# Side-chain recognition of archaeal ribonuclease P protein component 2

The target is ribonuclease P protein component 2 from Archaea.

Target sequence: MKPMLPTLKEKKRYIVFEIISDEKISSILAKKTISDDCLKFLGELGVSRSGLMIISDQFKDNIGIVKANNKYVDEVKTALSLIKKIDNKKVIVNTIGVSGTLKKAKIKFIEKMEAK

Starting minibinder sequence: SIEAMVEAQFDFAFAIIKKFPDNKKLVDALYDLMDEIDDLEDDGASFEEMEKLYNKILRMYDEANQ

Folding the sequences together gives this model.
């Protein structure tokens, strides 16, 4: 069998998000809730296909980054928007931007933090 | 799993960045390496191929400690 064709591979995208809340949310709670809720909304197969990975070291001031396969960016963004509570505190999760590299996502992350 | 290995490699890369945040050359190289990890994962790289990237991260760490 030939090696997998380049046009069939799934590119990664980095989604920069903000958690709007009256309180700062810890990285640990944010990661746990995003993992649990995305599993609920996407299912085991959806999580696997999306390649969802929370970049927990890039979480500060309620701003974070997740990685997902390009084909599933819209599904992951939707799953994030359906999160309504973290640790029983009401939240709104907004997507700030989507980038093709982590370096570009980091720039958006820093810009958002500085605008706060 | 490959996914777990990728996550560990990202965690390691970020740990190095946290230790040497002012070493701009190293930080830029680690971000470029994380893009390389993504590309290999997208290409369906074997466990062995991914392990080589872990060793590359380790060498970059050792050089930073000189």

Every structure and outcome described here is a computational prediction, and none has been confirmed by experiment.

## The binder's first and second helices

Trial 1 combines p.Glu7Lys, p.Phe14Met and p.Asp38Ala, which are expected to weaken the complex. On the binder, helix 1 has a charge reversed and loses a ring, while helix 2 loses an acid. Neither this variant nor the starting design can be placed reliably on the target, so contacts cannot explain the difference. The starting design remains the current lead.

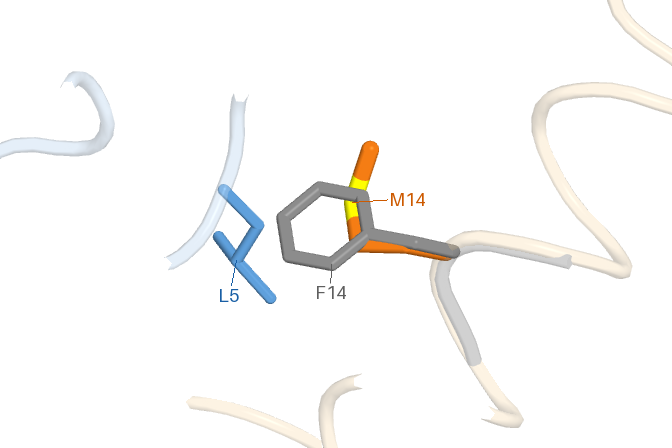
The p.Phe14Met site is shown near target Leu5, with the old side chain gray, the new one orange and target residues blue. In every panel, a dashed line is a polar contact in that particular model; only those that persist from model to model count as bonds in the text.

Under p.Glu7Phe, p.Lys18Gly, p.Tyr31Ile and p.Asp42Ala in trial 2, predicted affinity goes down. The binder sheds three charged side chains and acquires a glycine, which generally destabilizes a helix. Its position on the target stays uncertain.

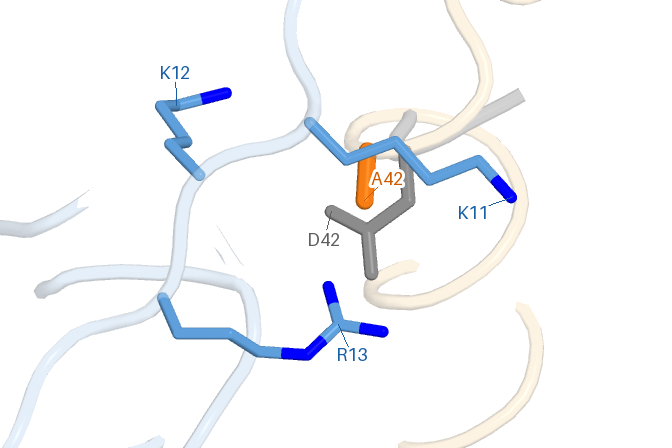
The p.Asp42Ala site is shown with target Lys11, Lys12 and Arg13.

The trial 3 binder, with p.Val6Trp, p.Glu7Asp, p.Asp11Ala and p.Tyr31Trp, is a weaker predicted hit than the current lead. Tryptophans offer broad surfaces for packing, but adding one to each of these helices yields no defined binding mode.

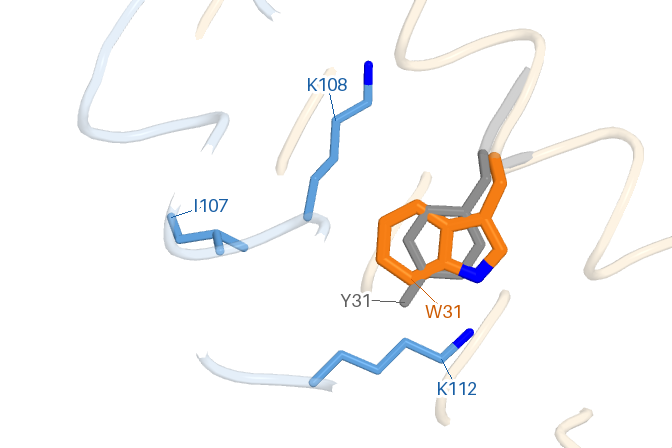
The p.Tyr31Trp site is shown with target Ile107, Lys108 and Lys112.

In models of the complex, the trial 4 variant with p.Glu7Trp, p.Phe14Gln and p.Asp42Asn binds less favorably than the current lead. It removes two acids and shifts aromatic bulk along helix 1, leaving no dependable contacts to interpret.

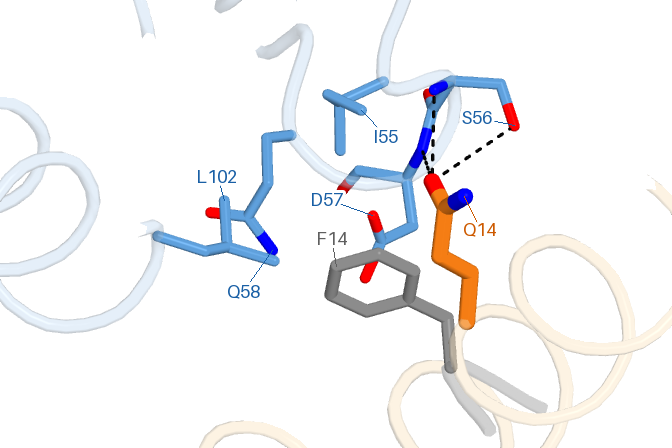
The p.Phe14Gln site is shown with target Ile55, Asp57, Gln58 and Leu102.

In trial 5, p.Phe10Leu, p.Lys18Ala and p.Asp43Leu are expected to weaken the complex. Aliphatic groups replace a ring and two charges, and the binder's placement is again unresolved. None of the substitutions so far is carried forward.

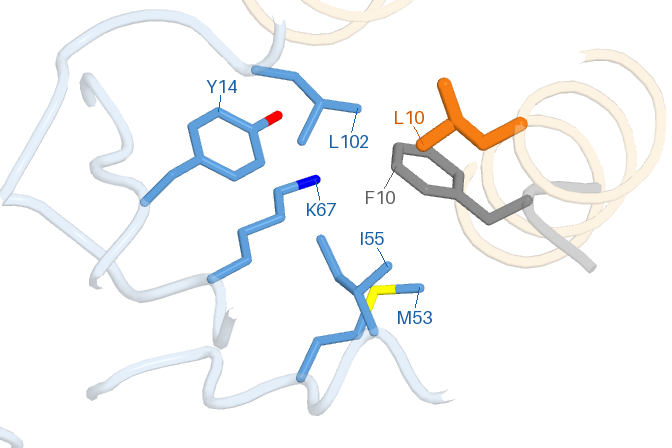
The p.Phe10Leu site is shown with target Tyr14, Met53, Ile55 and Leu102.

Under p.Asp11Lys, p.Asp38Thr and p.Leu40Lys in trial 6, predicted affinity rises sharply, and this variant becomes the current lead. The complex now has a well-defined geometry. Binder Lys11, on helix 1, forms a salt bridge with Asp57 in a target loop, although it also lies near the like charge of target Lys31. Binder Thr38, on helix 2, rests against the target's strand residues Lys12 and Lys67 and hydrogen bonds to target Tyr14 and Lys67. Binder Lys40 makes no persistent contact.

Reversing the charge at binder position 11 plausibly turns repulsion from target Asp57 into attraction, while threonine supplies both a hydroxyl for hydrogen bonding and a methyl for packing. Because the three substitutions arrive together, the gain belongs to the set.

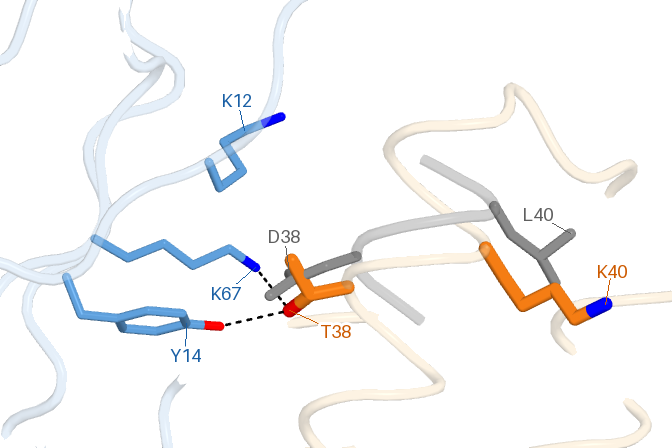
The p.Asp38Thr and p.Leu40Lys sites are shown with target Lys12, Tyr14 and Lys67.

## Around target Leu102 and Asp57

The trial 7 binder, with p.Val6Thr, p.Asp28Asn, p.Asp35Leu and p.Thr38Ile, is a far weaker predicted hit than the current lead. In the lead, binder Asp35 lies against target Thr101 and Leu102 and hydrogen bonds to the backbone of Leu102 and Lys103. Aspartate suits such a site, where the start of a helix exposes backbone amides. Leucine cannot accept those bonds, and isoleucine lacks the hydroxyl of binder Thr38. These losses may explain why the variant has no settled placement, since binder Val6 and Asp28 only graze the target.

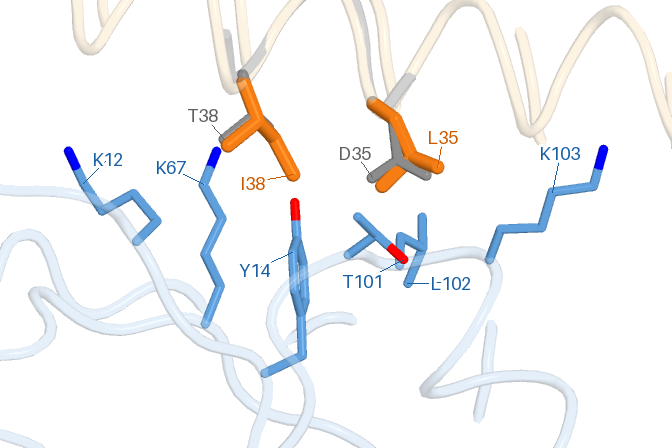
Overlaid on the earlier pose, p.Asp35Leu and p.Thr38Ile appear with target Tyr14, Lys67, Leu102 and Lys103.

In models of trial 8, the p.Tyr31Met, p.Met34Val and p.Glu41Lys variant binds much less favorably than the current lead. Binder Tyr31 ordinarily hydrogen bonds to target Gln58 and leans on target Leu102 and Lys106, while binder Met34 also covers Leu102. Methionine lacks the tyrosine hydroxyl, and valine has a shorter reach than methionine. The salt bridge from binder Glu41 to target Lys67 would become a meeting of like charges. Any of these changes could contribute to the loss of a defined complex.

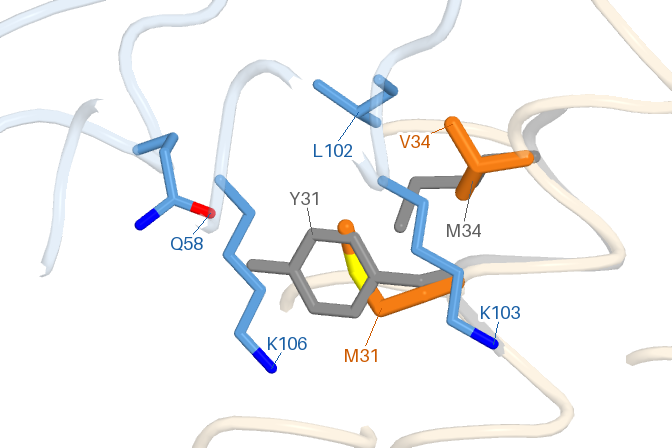
Overlaid on the earlier pose, p.Tyr31Met and p.Met34Val appear with target Gln58, Leu102 and Lys106.

In trial 9, p.Lys11Met, p.Lys18Ile, p.Asp35Glu and p.Asp43His are expected to weaken the complex greatly. The lead's Lys11 and Lys18 both pair with target Asp57, and its Asp43 pairs with target Lys9. The replacements give up those charges, and no reliable arrangement remains. Glutamate keeps the charge at binder position 35 but may be too long for the backbone site.

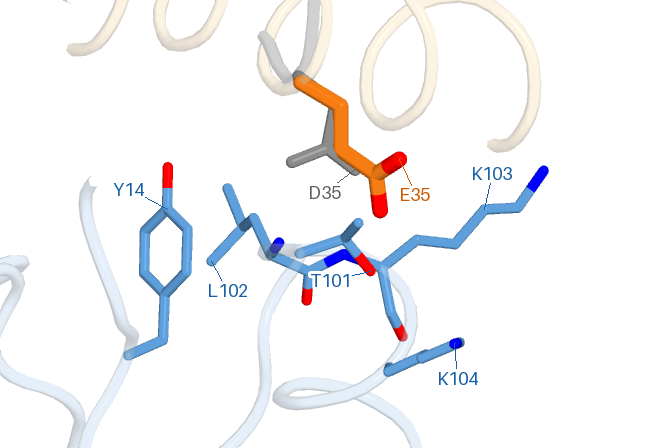
Overlaid on the earlier pose, p.Asp35Glu appears with target Thr101, Leu102, Lys103 and Lys104.

Under p.Phe14Asp, p.Lys18Arg, p.Asp35Glu and p.Glu41Gly in trial 10, computed affinity falls steeply. The ring of binder Phe14 lies across target Ile55, Asp57 and Gln58, so aspartate would remove that packing and set one acid beside another. Glycine forfeits the bridge to target Lys67, and binder position 35 is again lengthened. These explanations are inferred from the lead, since the variant cannot be placed with confidence.

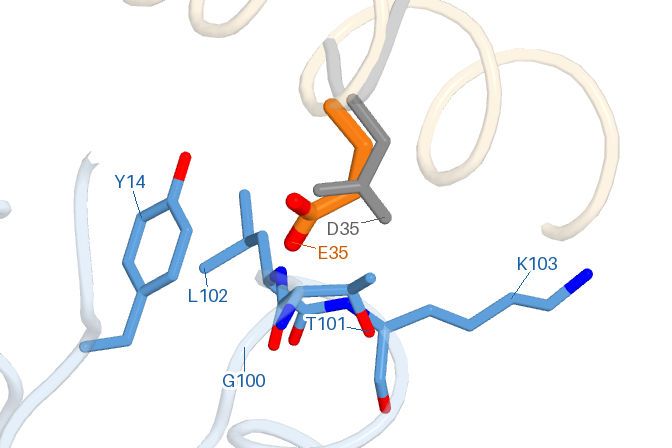
Overlaid on the earlier pose, p.Asp35Glu appears with target Gly100, Thr101, Leu102 and Lys103.

The trial 11 binder, with p.Gln9Leu, p.Lys18Arg, p.Asn23Asp and p.Asp39Glu, is a stronger predicted hit and becomes the current lead. Binder Arg18 preserves the salt bridge that lysine makes with target Asp57, and its guanidinium group is well shaped to engage a carboxylate. The other three positions have no lasting target contact before or after, so the contacts do not single out a cause. The result also suggests that arginine is not the main liability in trial 10.

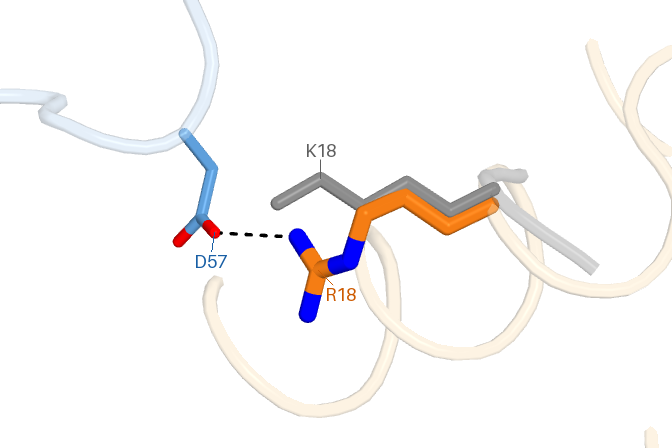
The p.Lys18Arg site is shown with target Asp57.

## The target's strands and the binder's helical framework

In models of trial 12, the p.Lys11Tyr, p.Phe14Tyr, p.Met34Val and p.Thr38Tyr variant binds far less favorably than the current lead. It has no clear docking geometry. Tyrosine is probably too bulky for the place that binder Thr38 occupies among target Lys12, Tyr14 and Lys67. The set also removes a charge facing target Asp57, adds a hydroxyl to the ring over target Ile55, and shortens a side chain covering target Leu102.

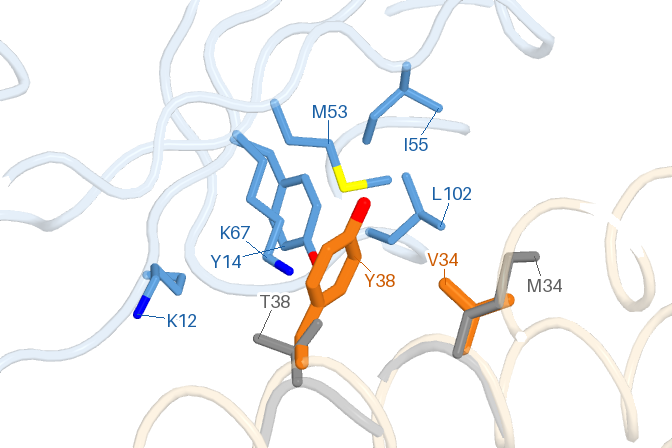
Overlaid on the earlier pose, p.Thr38Tyr and p.Met34Val appear with target Lys12, Tyr14, Lys67 and Leu102.

In trial 13, p.Phe10Met, p.Lys11Asn, p.Phe14Leu and p.Glu41Leu are expected to weaken the complex severely. The lead's Phe10 and Phe14 cover target Met53 and Ile55, respectively. Their replacements remain hydrophobic but lack flat aromatic faces. The charges serving salt bridges at binder positions 11 and 41 vanish too, so the uncertain placement that results cannot be blamed on shape alone.

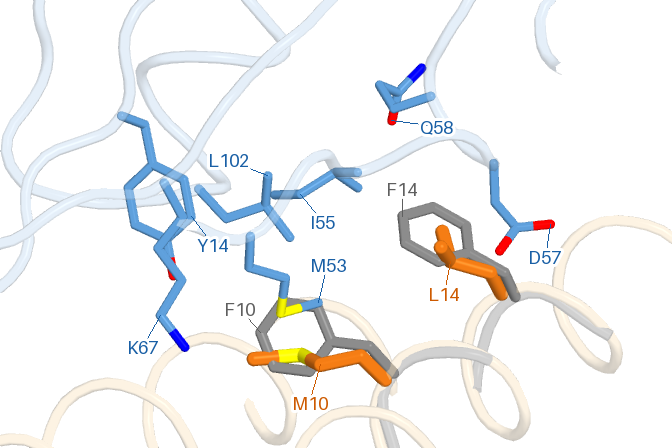
Overlaid on the earlier pose, p.Phe10Met and p.Phe14Leu appear with target Met53, Ile55, Gln58 and Leu102.

Under p.Ala15Ser, p.Lys24Pro, p.Ile57Leu and p.Leu58Gln in trial 14, predicted affinity goes up, and all four pass into the current lead. None of these positions steadily touches the target in either design, so contacts do not explain the gain. An indirect effect on the binder's fold is possible: Pro24 sits at the start of helix 2, where proline is often accommodated, and Leu57 in helix 3 is a better helix former than isoleucine.

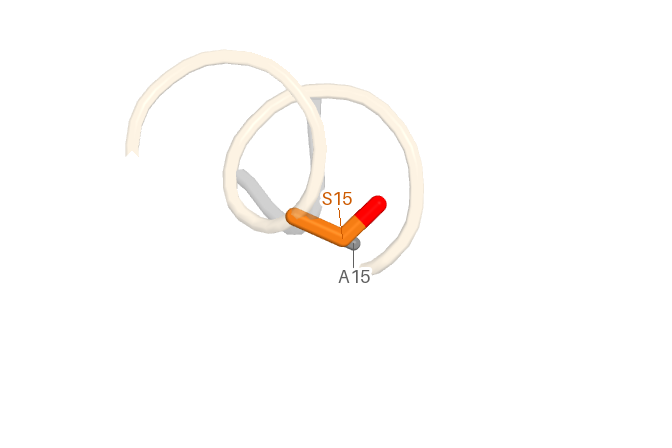
The p.Ala15Ser site is shown, with no target residue close enough to be drawn.

## The charged side chains of the interface

The trial 15 binder, with p.Phe14Glu, p.Asp35Gln, p.Glu41Asp and p.Asp43Ser, is a much weaker predicted hit than the current lead. Its binding mode is unresolved. An acid again replaces the ring beside target Asp57, and a longer, neutral amide replaces the aspartate that binds the target backbone. Binder Asp41 may fall short of target Lys67, while serine cannot form the salt bridge to target Lys9.

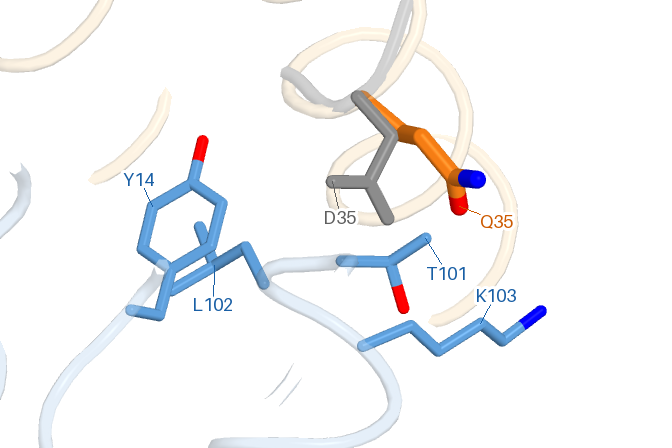
Overlaid on the earlier pose, p.Asp35Gln appears with target Thr101, Leu102 and Lys103.

In models of trial 16, the p.Glu7Val, p.Lys11Pro and p.Asp42His variant binds far less favorably than the current lead. In the lead, binder Glu7 pairs with target Lys31 and touches target Met53, while binder Asp42 pairs with target Lys12 and rests against target Lys11. Both acids are removed, along with a lysine serving target Asp57, and proline in the middle of helix 1 probably distorts it. No dependable complex emerges.

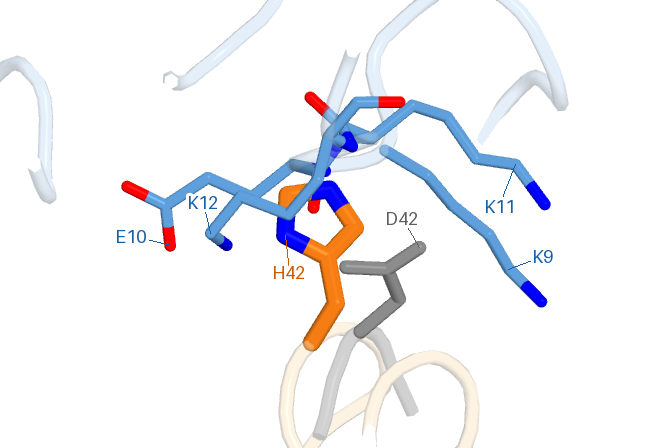
Overlaid on the earlier pose, p.Asp42His appears with target Lys9, Glu10, Lys11 and Lys12.

In trial 17, p.Phe14Tyr, p.Asp35His and p.Asp42Glu are expected to weaken the complex greatly. The binder keeps a ring for target Ile55 and an acid for target Lys12, yet loses its defined position. Histidine is a poor mimic of the compact carboxylate that meets the backbone of target Leu102 and Lys103. It is a plausible cause, though the two conservative substitutions may also contribute.

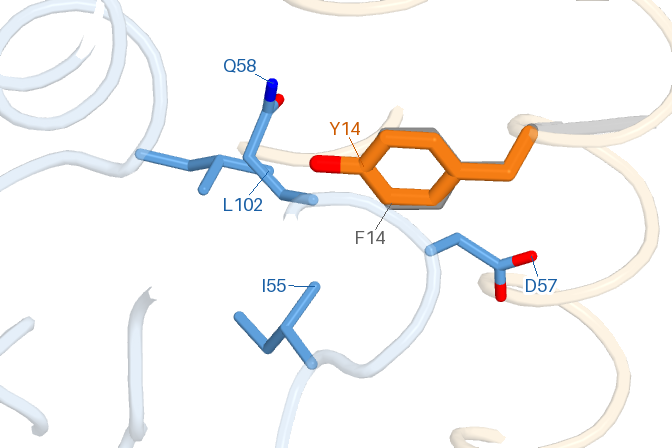
Overlaid on the earlier pose, p.Phe14Tyr appears with target Ile55, Asp57, Gln58 and Leu102.

Under p.Glu7Gln, p.Lys11Asp, p.Met34Leu and p.Tyr54Leu in trial 18, predicted affinity drops sharply. Here the complex stays well defined, allowing a direct comparison. Binder Gln7 still touches target Met53, binder Leu34 still covers target Leu102, and binder Tyr31 gains packing against target Gln58. Binder position 54, on helix 3, has no stable contact in either form. What disappears are the salt bridges from binder position 7 to target Lys31 and from binder position 11 to target Asp57. This suggests that packing cannot make up for lost charge pairing, although no substitution is tested alone.

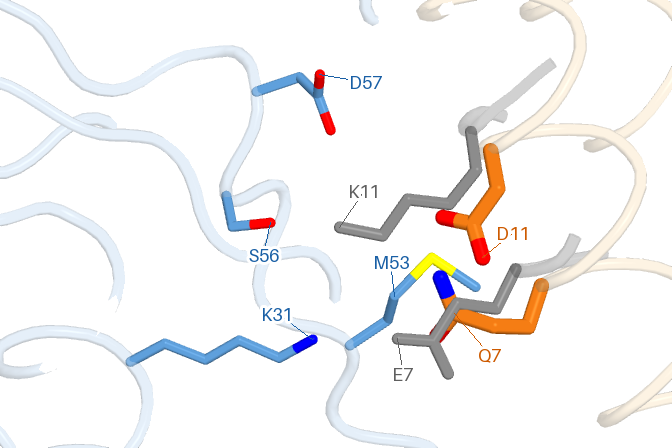
The p.Glu7Gln and p.Lys11Asp sites are shown with target Lys31, Met53, Ser56 and Asp57.

In models of trial 19, the p.Lys11Asp, p.Arg18Lys, p.Met34Pro and p.Met50Ile variant binds much less favorably than the current lead. It cannot be positioned reliably. Binder Asp11 would face the like charge of target Asp57, and proline probably disrupts helix 2 where it meets target Leu102. Lysine at binder position 18 can bridge to target Asp57, as in the earlier lead, and binder Met50 has no regular target contact to lose.

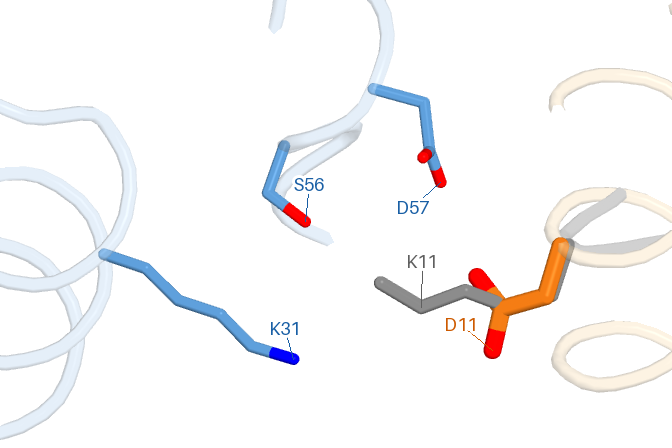
Overlaid on the earlier pose, p.Lys11Asp appears with target Lys31, Ser56 and Asp57.

## The interface as a whole

The best design is the lead from trial 14, which has a confidently modelled interface and is predicted to bind far better than the start. It carries p.Asp11Lys, p.Asp38Thr and p.Leu40Lys from trial 6; p.Gln9Leu, p.Lys18Arg, p.Asn23Asp and p.Asp39Glu from trial 11; and p.Ala15Ser, p.Lys24Pro, p.Ile57Leu and p.Leu58Gln from trial 14.

Final sequence: SIEAMVEALFKFAFSIIRKFPDDPKLVDALYDLMDEITEKEDDGASFEEMEKLYNKLQRMYDEANQ

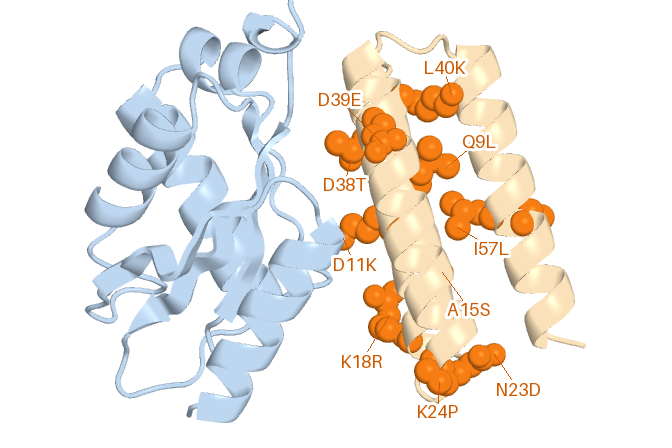
The final complex is shown with the target pale blue, the binder pale orange and side chains that differ from the start as orange spheres.

The predictions favor a hydrophobic patch surrounded by complementary charges, although each positional preference is inferred from grouped substitutions. Binder Phe10, Phe14, Tyr31 and Met34 together cover target Met53, Ile55 and Leu102, and the tyrosine also hydrogen bonds to target Gln58. Short polar side chains are favored at two sites: binder Asp35 for the backbone of target Leu102 and Lys103, and binder Thr38 for target Tyr14.

Target Asp57 is best served by positive side chains at binder positions 11 and 18. The target's lysines call for binder acids: Glu7 for Lys31, Asp28 and Asp32 for Lys103, Glu41 for Lys67, Asp42 for Lys12, and Asp43 for Lys9.

The predictions disfavor sets that neutralize or reverse these paired charges, replace binder Asp35 or Phe14, enlarge binder Thr38, or put proline in the middle of either contacting helix.